# A helical minibinder on the strands of a DUF5675 protein

The surface covered by this binder is a stretch of β-strands and adjoining loops, where aromatic and aliphatic side chains lie among charged ones. It belongs to a bacterial DUF5675 domain-containing protein, and the 94-residue minibinder meets it mainly through helices 1 and 4.

Target sequence: MNFIRVIIARRYEIHQTPGSLYVFDHDRAIANVKTLELPWLNNIRRESCIPPGTYDCERFDHPRMGQCWLLNDVPDRSEIMIHAGNFASGKKVDIEGCIMPGLRFIDINLDGNLDVADSVKAMNILRAILPDKFKLTIL

Starting binder: SAQEAALRELKRILRQILPNIAQDIIATSFPERARLYRDVTDEDIAELVRQAIEAARRKHGNFDLTNPAEFNRALILVHAELMRLADEFAARNQ

The two are predicted to dock like this:
Amino acid sequence: MNFIRVIIARRYEIHQTPGSLYVFDHDRAIANVKTLELPWLNNIRRESCIPPGTYDCERFDHPRMGQCWLLNDVPDRSEIMIHAGNFASGKKVDIEGCIMPGLRFIDINLDGNLDVADSVKAMNILRAILPDKFKLTIL
Amino acid sequence: SAQEAALRELKRILRQILPNIAQDIIATSFPERARLYRDVTDEDIAELVRQAIEAARRKHGNFDLTNPAEFNRALILVHAELMRLADEFAARNQ
């Protein structure tokens, strides 16, 4: 139980990047939530999701959002976090490169682009099982 | 051996990832394509994973899967091949 892998597997779309976050105990998935990110736009600040790769993550106490995880050493980016939010494209965008977990994809604001719902619930699942520091591999 | 154990771990991880991504994202974004995955068997998934590993090895060389950084690199590169091959497999079943 002490060896975990945290993996986000993405499917790139033109307007956004949905995915799934898995927590593995060795090679057995013990948790799975949805993720939503910005589209891949060549790592452009505020417009793009971050590059695939392995990142060191650390738990961070955000004054408004509570406990999140900060990703360290993201090339040419700062303040990239895993935190709650719903929208990555269309009429509303909640992130400038961060990763939003959720429990399901749904078009919340009826703009034709899928969003993530239950993001706070998904964050609480992750808060209960993830350590203060872990490596995240984005595929 | 340790390399063989790490390879089995890699395969098991990828075999759990592929069905969930394909079903969840494709079903919500592309419902007609989700129907193409309905008849995908565990044997089909295992074969796609094997093909993805071989394709990644052809493009990028062998991986020392006992090295954690190389294991993670293999995950990234094999998964890219796996998604391509899964899309081709789904397209052939139309």

All structures and outcomes here are computational predictions, untested by experiment.

At the start, helix 1 lays Ile13, Ile17, Ile21 and Ile25 along a track formed by the target's Phe24, Tyr22, Ala9 and Arg11. Helix 4 rests Phe71 against the target's Arg5, and Ile76 and His79 against its Leu139. Each design is made from, and compared with, the best one so far, called the parent. Mutations always refer to the binder.

## The target's Asp27 loop and neighbouring strands

R12S+P68E is predicted to strengthen binding. Arg12 forms a salt bridge with the target's Asp27, whereas the shorter serine offers it a hydrogen bond. Glu68 grazes the target's Lys135, where proline has no lasting partner, and binder Leu75 settles against target Ile7. Either mutation could be responsible, and both are carried forward.

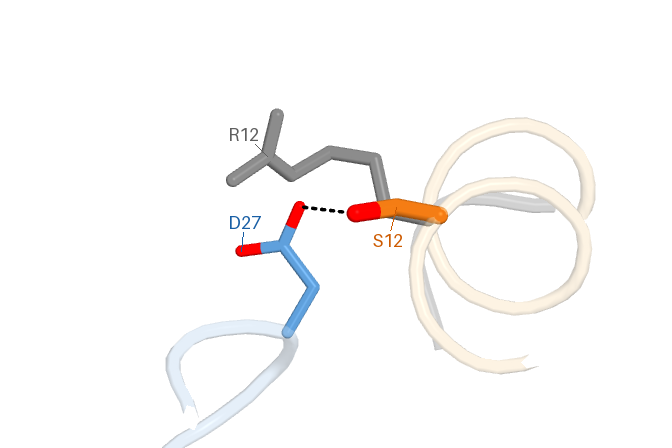
R12S beside target Asp27, with the old side chain in gray, the new one in orange and the target in blue. Throughout, dashed lines are the polar contacts of just the one model drawn; the discussion ignores those that don't recur across predictions.

With S29D+L75W, predicted binding is far weaker. Loop residue 29 loses its faint contact with the target's Glu13 and Leu114. Trp75 keeps leucine's partner, target Ile7, and also reaches Leu139, but binder Ile25 parts from target Arg11. The bulky indole may unseat the helices, or the new charge may be unwelcome.

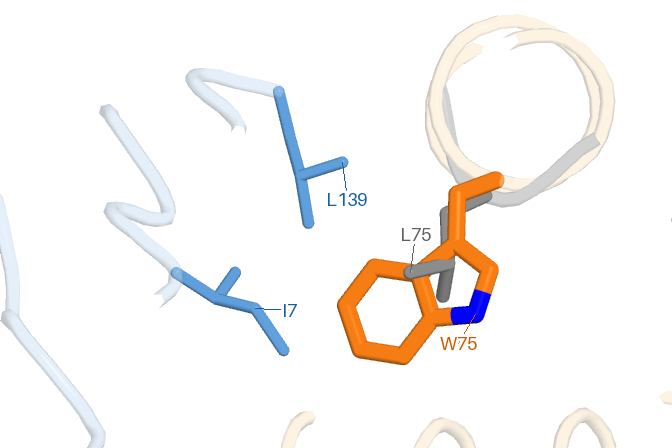
L75W with the target's Ile7 and Leu139.

N20Q leaves predicted binding about the same, and the parent stays. Asn20 both touches the target's Tyr22 and hydrogen-bonds to it, while the longer glutamine only touches it. That hydrogen bond appears dispensable.

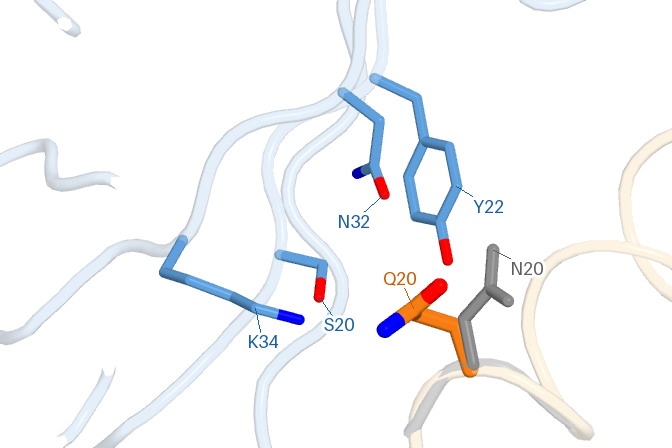
N20Q among the target's Ser20, Tyr22, Asn32 and Lys34.

I21V+N72G gives a poorer predicted binder. Ile21 lies against the target's Ala9 and Arg11, but valine, one carbon smaller, only brushes Ala9 and Tyr22. Gly72 gives up asparagine's light contact with target Arg5, and binder Met83 leaves target Arg11. Looser packing and glycine's poor helix propensity are both plausible causes.

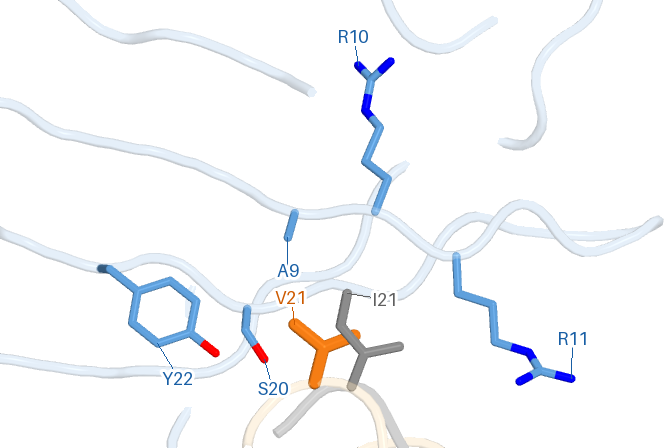
I21V with the target's Ala9, Arg11 and Tyr22.

D24T makes no appreciable difference to the modelled interface and is not kept. Threonine forfeits the salt bridge to the target's Lys34 but still leans on that lysine and adds Phe105, while binder Asn20 gains a hydrogen bond to target Ser20. These gains may offset the lost charge pair.

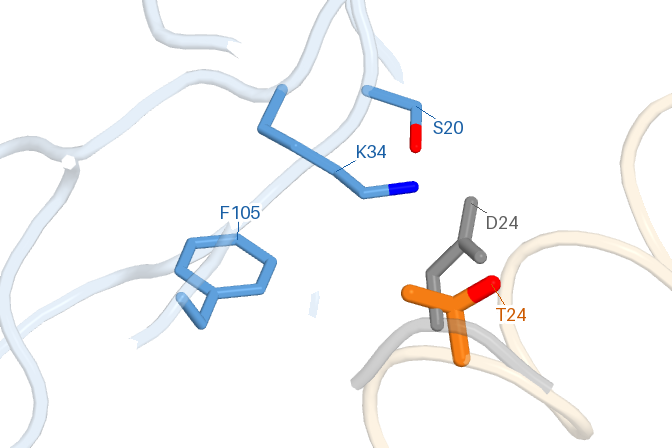
D24T beside the target's Ser20, Lys34 and Phe105.

## Around the target's Arg5 and Thr137

The modelled interface deteriorates with E9W+E68M. Glu9 pairs with the target's Arg5, whereas tryptophan lies against its His26 and Asp27. Residue 68 trades a glancing contact with target Lys135 for one with Arg5, from which binder Phe71 withdraws. Losing the salt bridge is a likely cost, though the mutations are not tested separately.

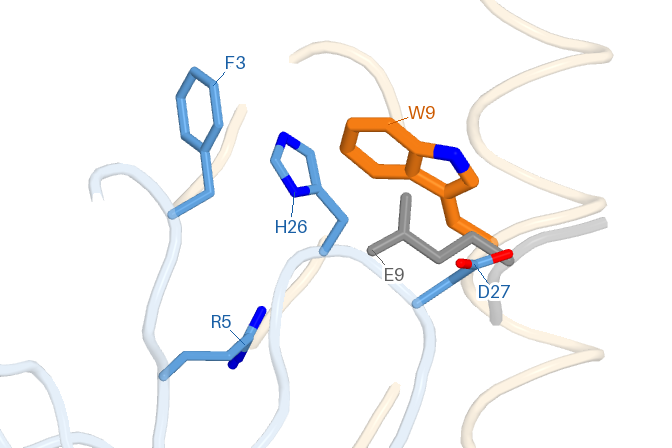
E9W with the target's Phe3, Arg5, His26 and Asp27.

S12M+N72V is predicted to bind worse. Methionine still touches the target's Asp27 but lacks serine's hydrogen bond. Val72 sits against target Thr137, which asparagine only skims, while binder Ile13 and Leu75 lose target Asp27 and Ile7, respectively. Valine's β-branched shape may fit poorly in helix 4.

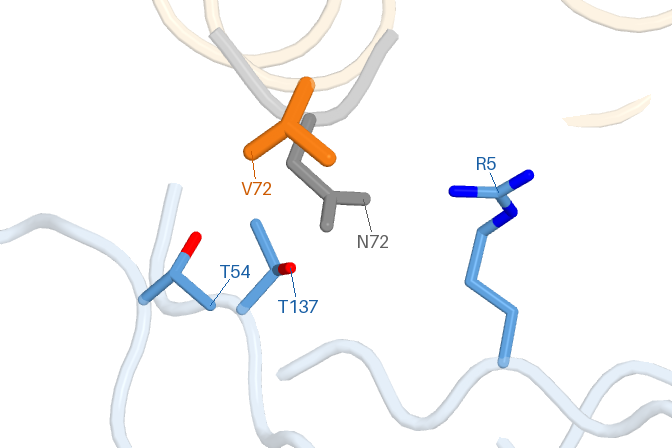
N72V near the target's Arg5, Thr54 and Thr137.

N72T alone is predicted to weaken binding. Like valine, threonine exchanges light contacts with the target's Arg5, Thr54 and Thr137 for firmer contact with Thr137. The contacts do not explain the decline, but threonine is also β-branched, and its result suggests that valine contributes to the previous one.

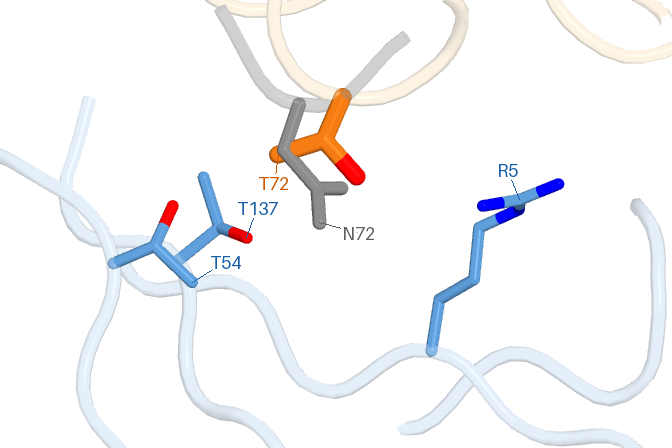
N72T near the target's Arg5, Thr54 and Thr137.

Predicted binding is essentially unchanged by I25V+E68D, so neither mutation is adopted. Valine retains isoleucine's contacts with the target's Arg11, Pro18, Gly19 and Phe105. Residue 68, previously just within reach of target Lys135, forms a salt bridge with Arg5, to which binder Asn72 also hydrogen-bonds. Such polar pairs compete with water and may yield little net gain.

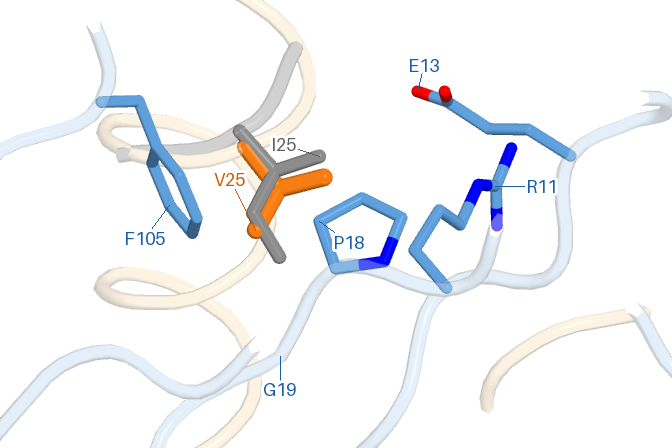
I25V with the target's Arg11, Pro18, Gly19 and Phe105.

## The patch at the target's Phe24

I13Q makes a far poorer predicted binder. Ile13 rests on the target's Phe24 and Asp27. Glutamine stays on Phe24 and hydrogen-bonds to the backbone of target His26, while binder Ser12 shifts its hydrogen bond to the backbone of target Asp27. The new bonds probably cannot repay the cost of putting an amide in a hydrophobic spot.

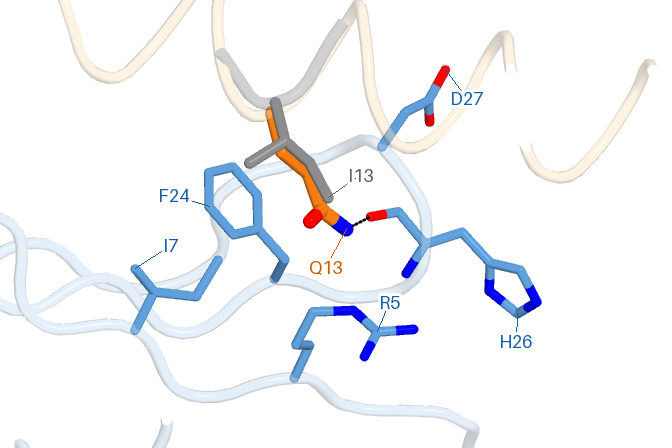
I13Q among the target's Ile7, Phe24, His26 and Asp27.

With I13H, predicted binding is weaker. Histidine contacts the target's Ile7 and Phe24 but lets go of Asp27, and binder Ser12 makes the same shift. Its ring may preserve more packing than glutamine, which would explain the smaller loss, yet both polar replacements fall short of isoleucine.

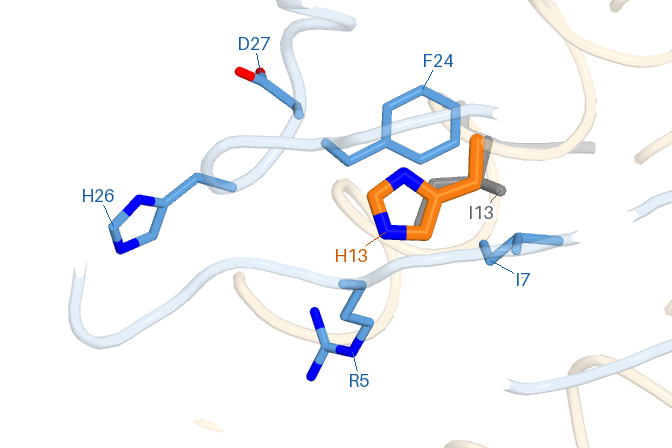
I13H among the target's Ile7, Phe24, His26 and Asp27.

## Along binder helices 1 and 4

The modelled interface improves with A86L, and this design becomes the parent. Neither alanine nor leucine at this helix 4 position makes lasting contact with the target, so the effect is presumably indirect, perhaps through packing within the binder. Helix 1 adjusts: Thr28 gains a hydrogen bond to target Arg11, Ile17 replaces Ile21 against target Ala9, and Ile25 leaves target Pro18. Binder Asp24 now leans on target Phe105 instead of Lys34, while keeping its salt bridge.

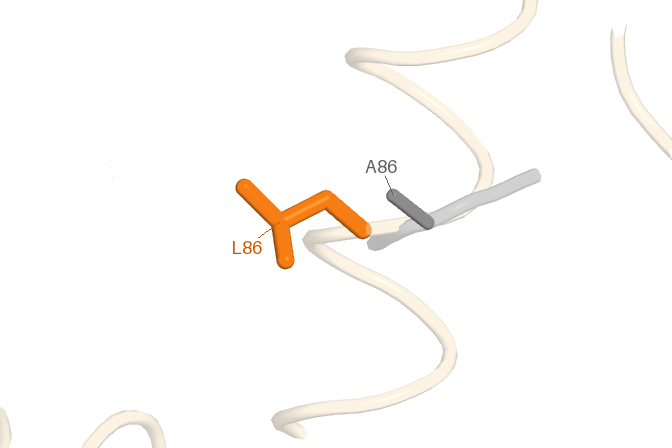
A86L, with no target residue close enough to be drawn.

D24Y+N72Q is predicted to weaken binding. Tyrosine abandons the salt bridge with the target's Lys34, spreads over Arg11, Glu13, Pro18 and Phe105, and hydrogen-bonds to Glu13. Gln72 turns a faint contact with target Thr137 into a hydrogen bond. However, binder Thr28 loses its hold on target Arg11 and Phe105, suggesting that the large ring displaces a useful neighbour.

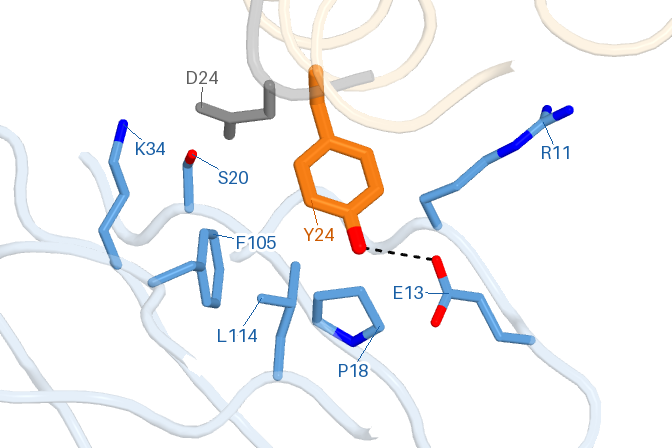
D24Y with the target's Arg11, Glu13, Pro18, Lys34 and Phe105.

Q16T+I76T is predicted to bind worse. Gln16 hydrogen-bonds to the backbone of the target's Asp27, whereas Thr16 lies against its Tyr22 and Phe24. Ile76 fits against target Gly53, Thr137 and Leu139, a patch that the smaller, more polar Thr76 scarcely reaches. Either loss could account for the result.

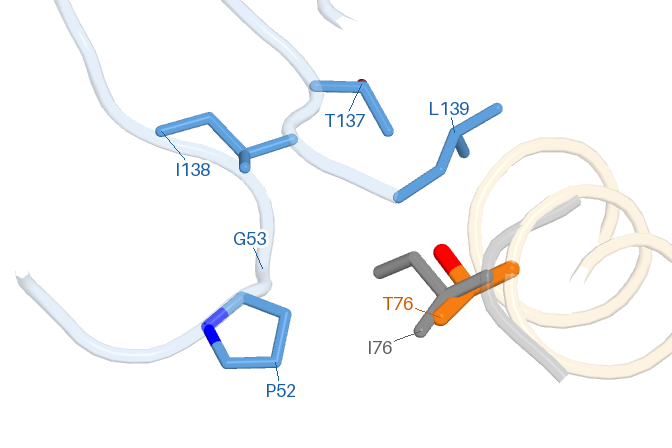
I76T facing the target's Gly53, Thr137, Ile138 and Leu139.

I13H+E68Q yields a poorer predicted binder. Histidine again exchanges the target's Asp27 for Ile7 while staying on Phe24. In this parent Glu68 has a salt bridge to target Arg5, which glutamine reduces to a hydrogen bond. Given its earlier result alone, I13H is the likelier cause.

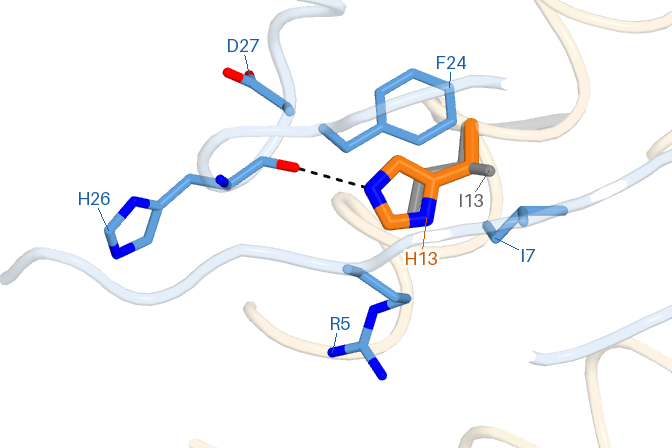
I13H with the target's Arg5, Ile7, Phe24 and Asp27.

E68Q+I76V leaves predicted binding level with the parent, which is retained. Gln68 again hydrogen-bonds to the target's Arg5 in place of the salt bridge, further implicating histidine in the previous design. Valine touches isoleucine's patch only lightly, much as threonine does. Its nonpolar character may help, as may new contacts from binder Asn72 to target Arg5 and from binder Leu75 to target Ile7.

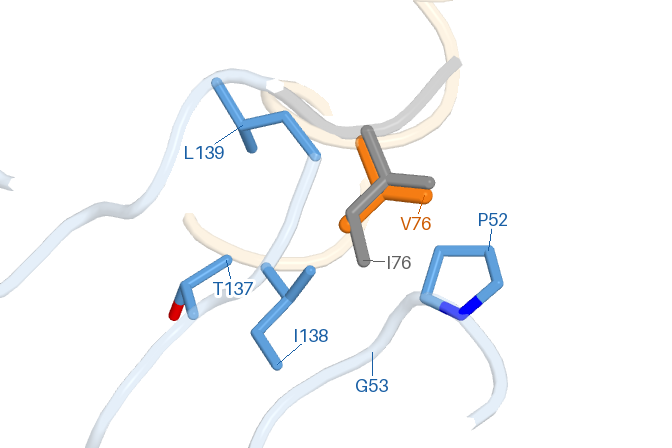
I76V facing the target's Pro52, Gly53, Thr137, Ile138 and Leu139.

With N20D+L86G, the modelled interface deteriorates. Aspartate keeps asparagine's hydrogen bond to the target's Tyr22, and Gly86, like leucine, has no stable target partner. Several shifts seen with A86L reverse, including binder Thr28's hydrogen bond to target Arg11, and binder Ile76 loses target Leu139. This points toward the removal of leucine, although the new charge may contribute.

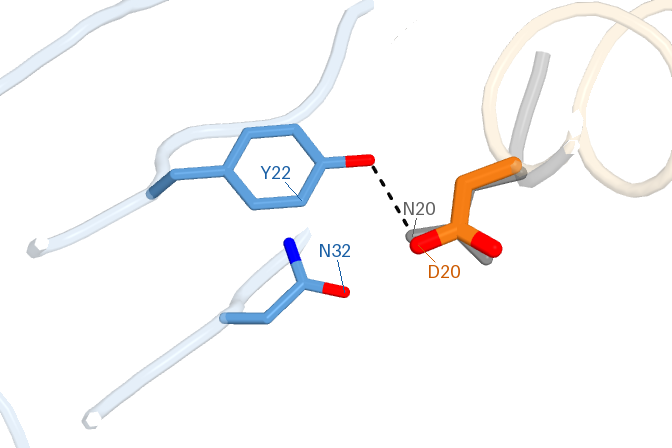
N20D beside the target's Tyr22 and Asn32.

S12D+F71Y is predicted to bind about as well as the parent and is not carried forward. Tyrosine lies against the target's Arg5 just as phenylalanine does. Asp12 replaces serine's hydrogen bond with a like charge close to target Asp27. The contacts do not explain this tolerance, but it suggests that the serine bond is not essential.

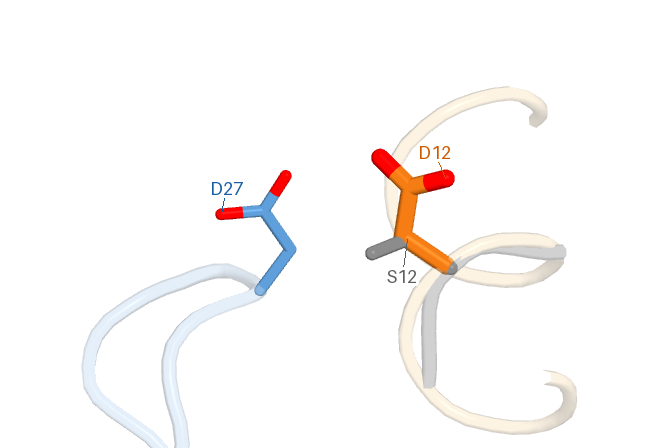
S12D beside the target's Asp27.

## The interface as a whole

The best design is R12S+P68E+A86L, a far better predicted binder than the starting sequence.

Final binder: SAQEAALRELKSILRQILPNIAQDIIATSFPERARLYRDVTDEDIAELVRQAIEAARRKHGNFDLTNEAEFNRALILVHAELMRLLDEFAARNQ

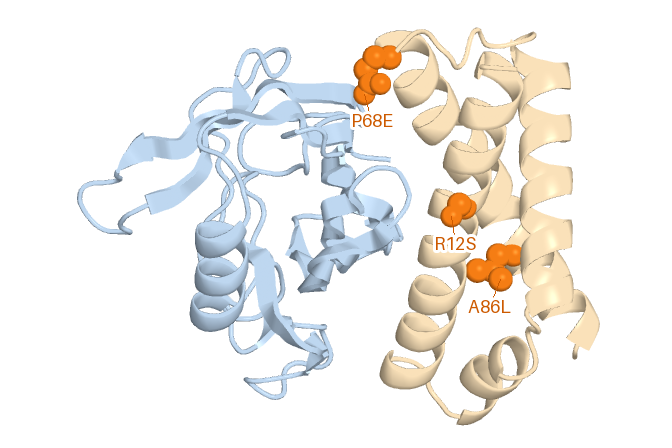
The final complex, with the target in pale blue, the binder in pale orange and side chains that differ from the start as orange spheres.

The predictions favor a binder that lays an aliphatic ridge along the target's strands. The clearest preference is for isoleucine at binder position 13, against target Phe24. Binder Ile17 and Ile25 continue the ridge, with valine tolerated at 25. Helix 4 supplies an aromatic ring at 71 for target Arg5 and a nonpolar side chain at 76 for the patch around target Leu139. Leucine is favored at binder position 86 despite having no steady target partner.

Around this core, the favored design pairs Glu9 and Glu68 with target Arg5, Gln16 with the backbone of target Asp27, and Thr28 with target Arg11. Binder positions 12, 20, 24 and 68 accept some polar alternatives, and asparagine is best left at 72.

The predictions argue most directly against polar residues at binder position 13 and threonine at 72. With less certainty, because the mutations come in pairs, they disfavor large aromatics at 9, 24 and 75, a shorter side chain at 21, threonine at 16 or 76, and glycine in helix 4.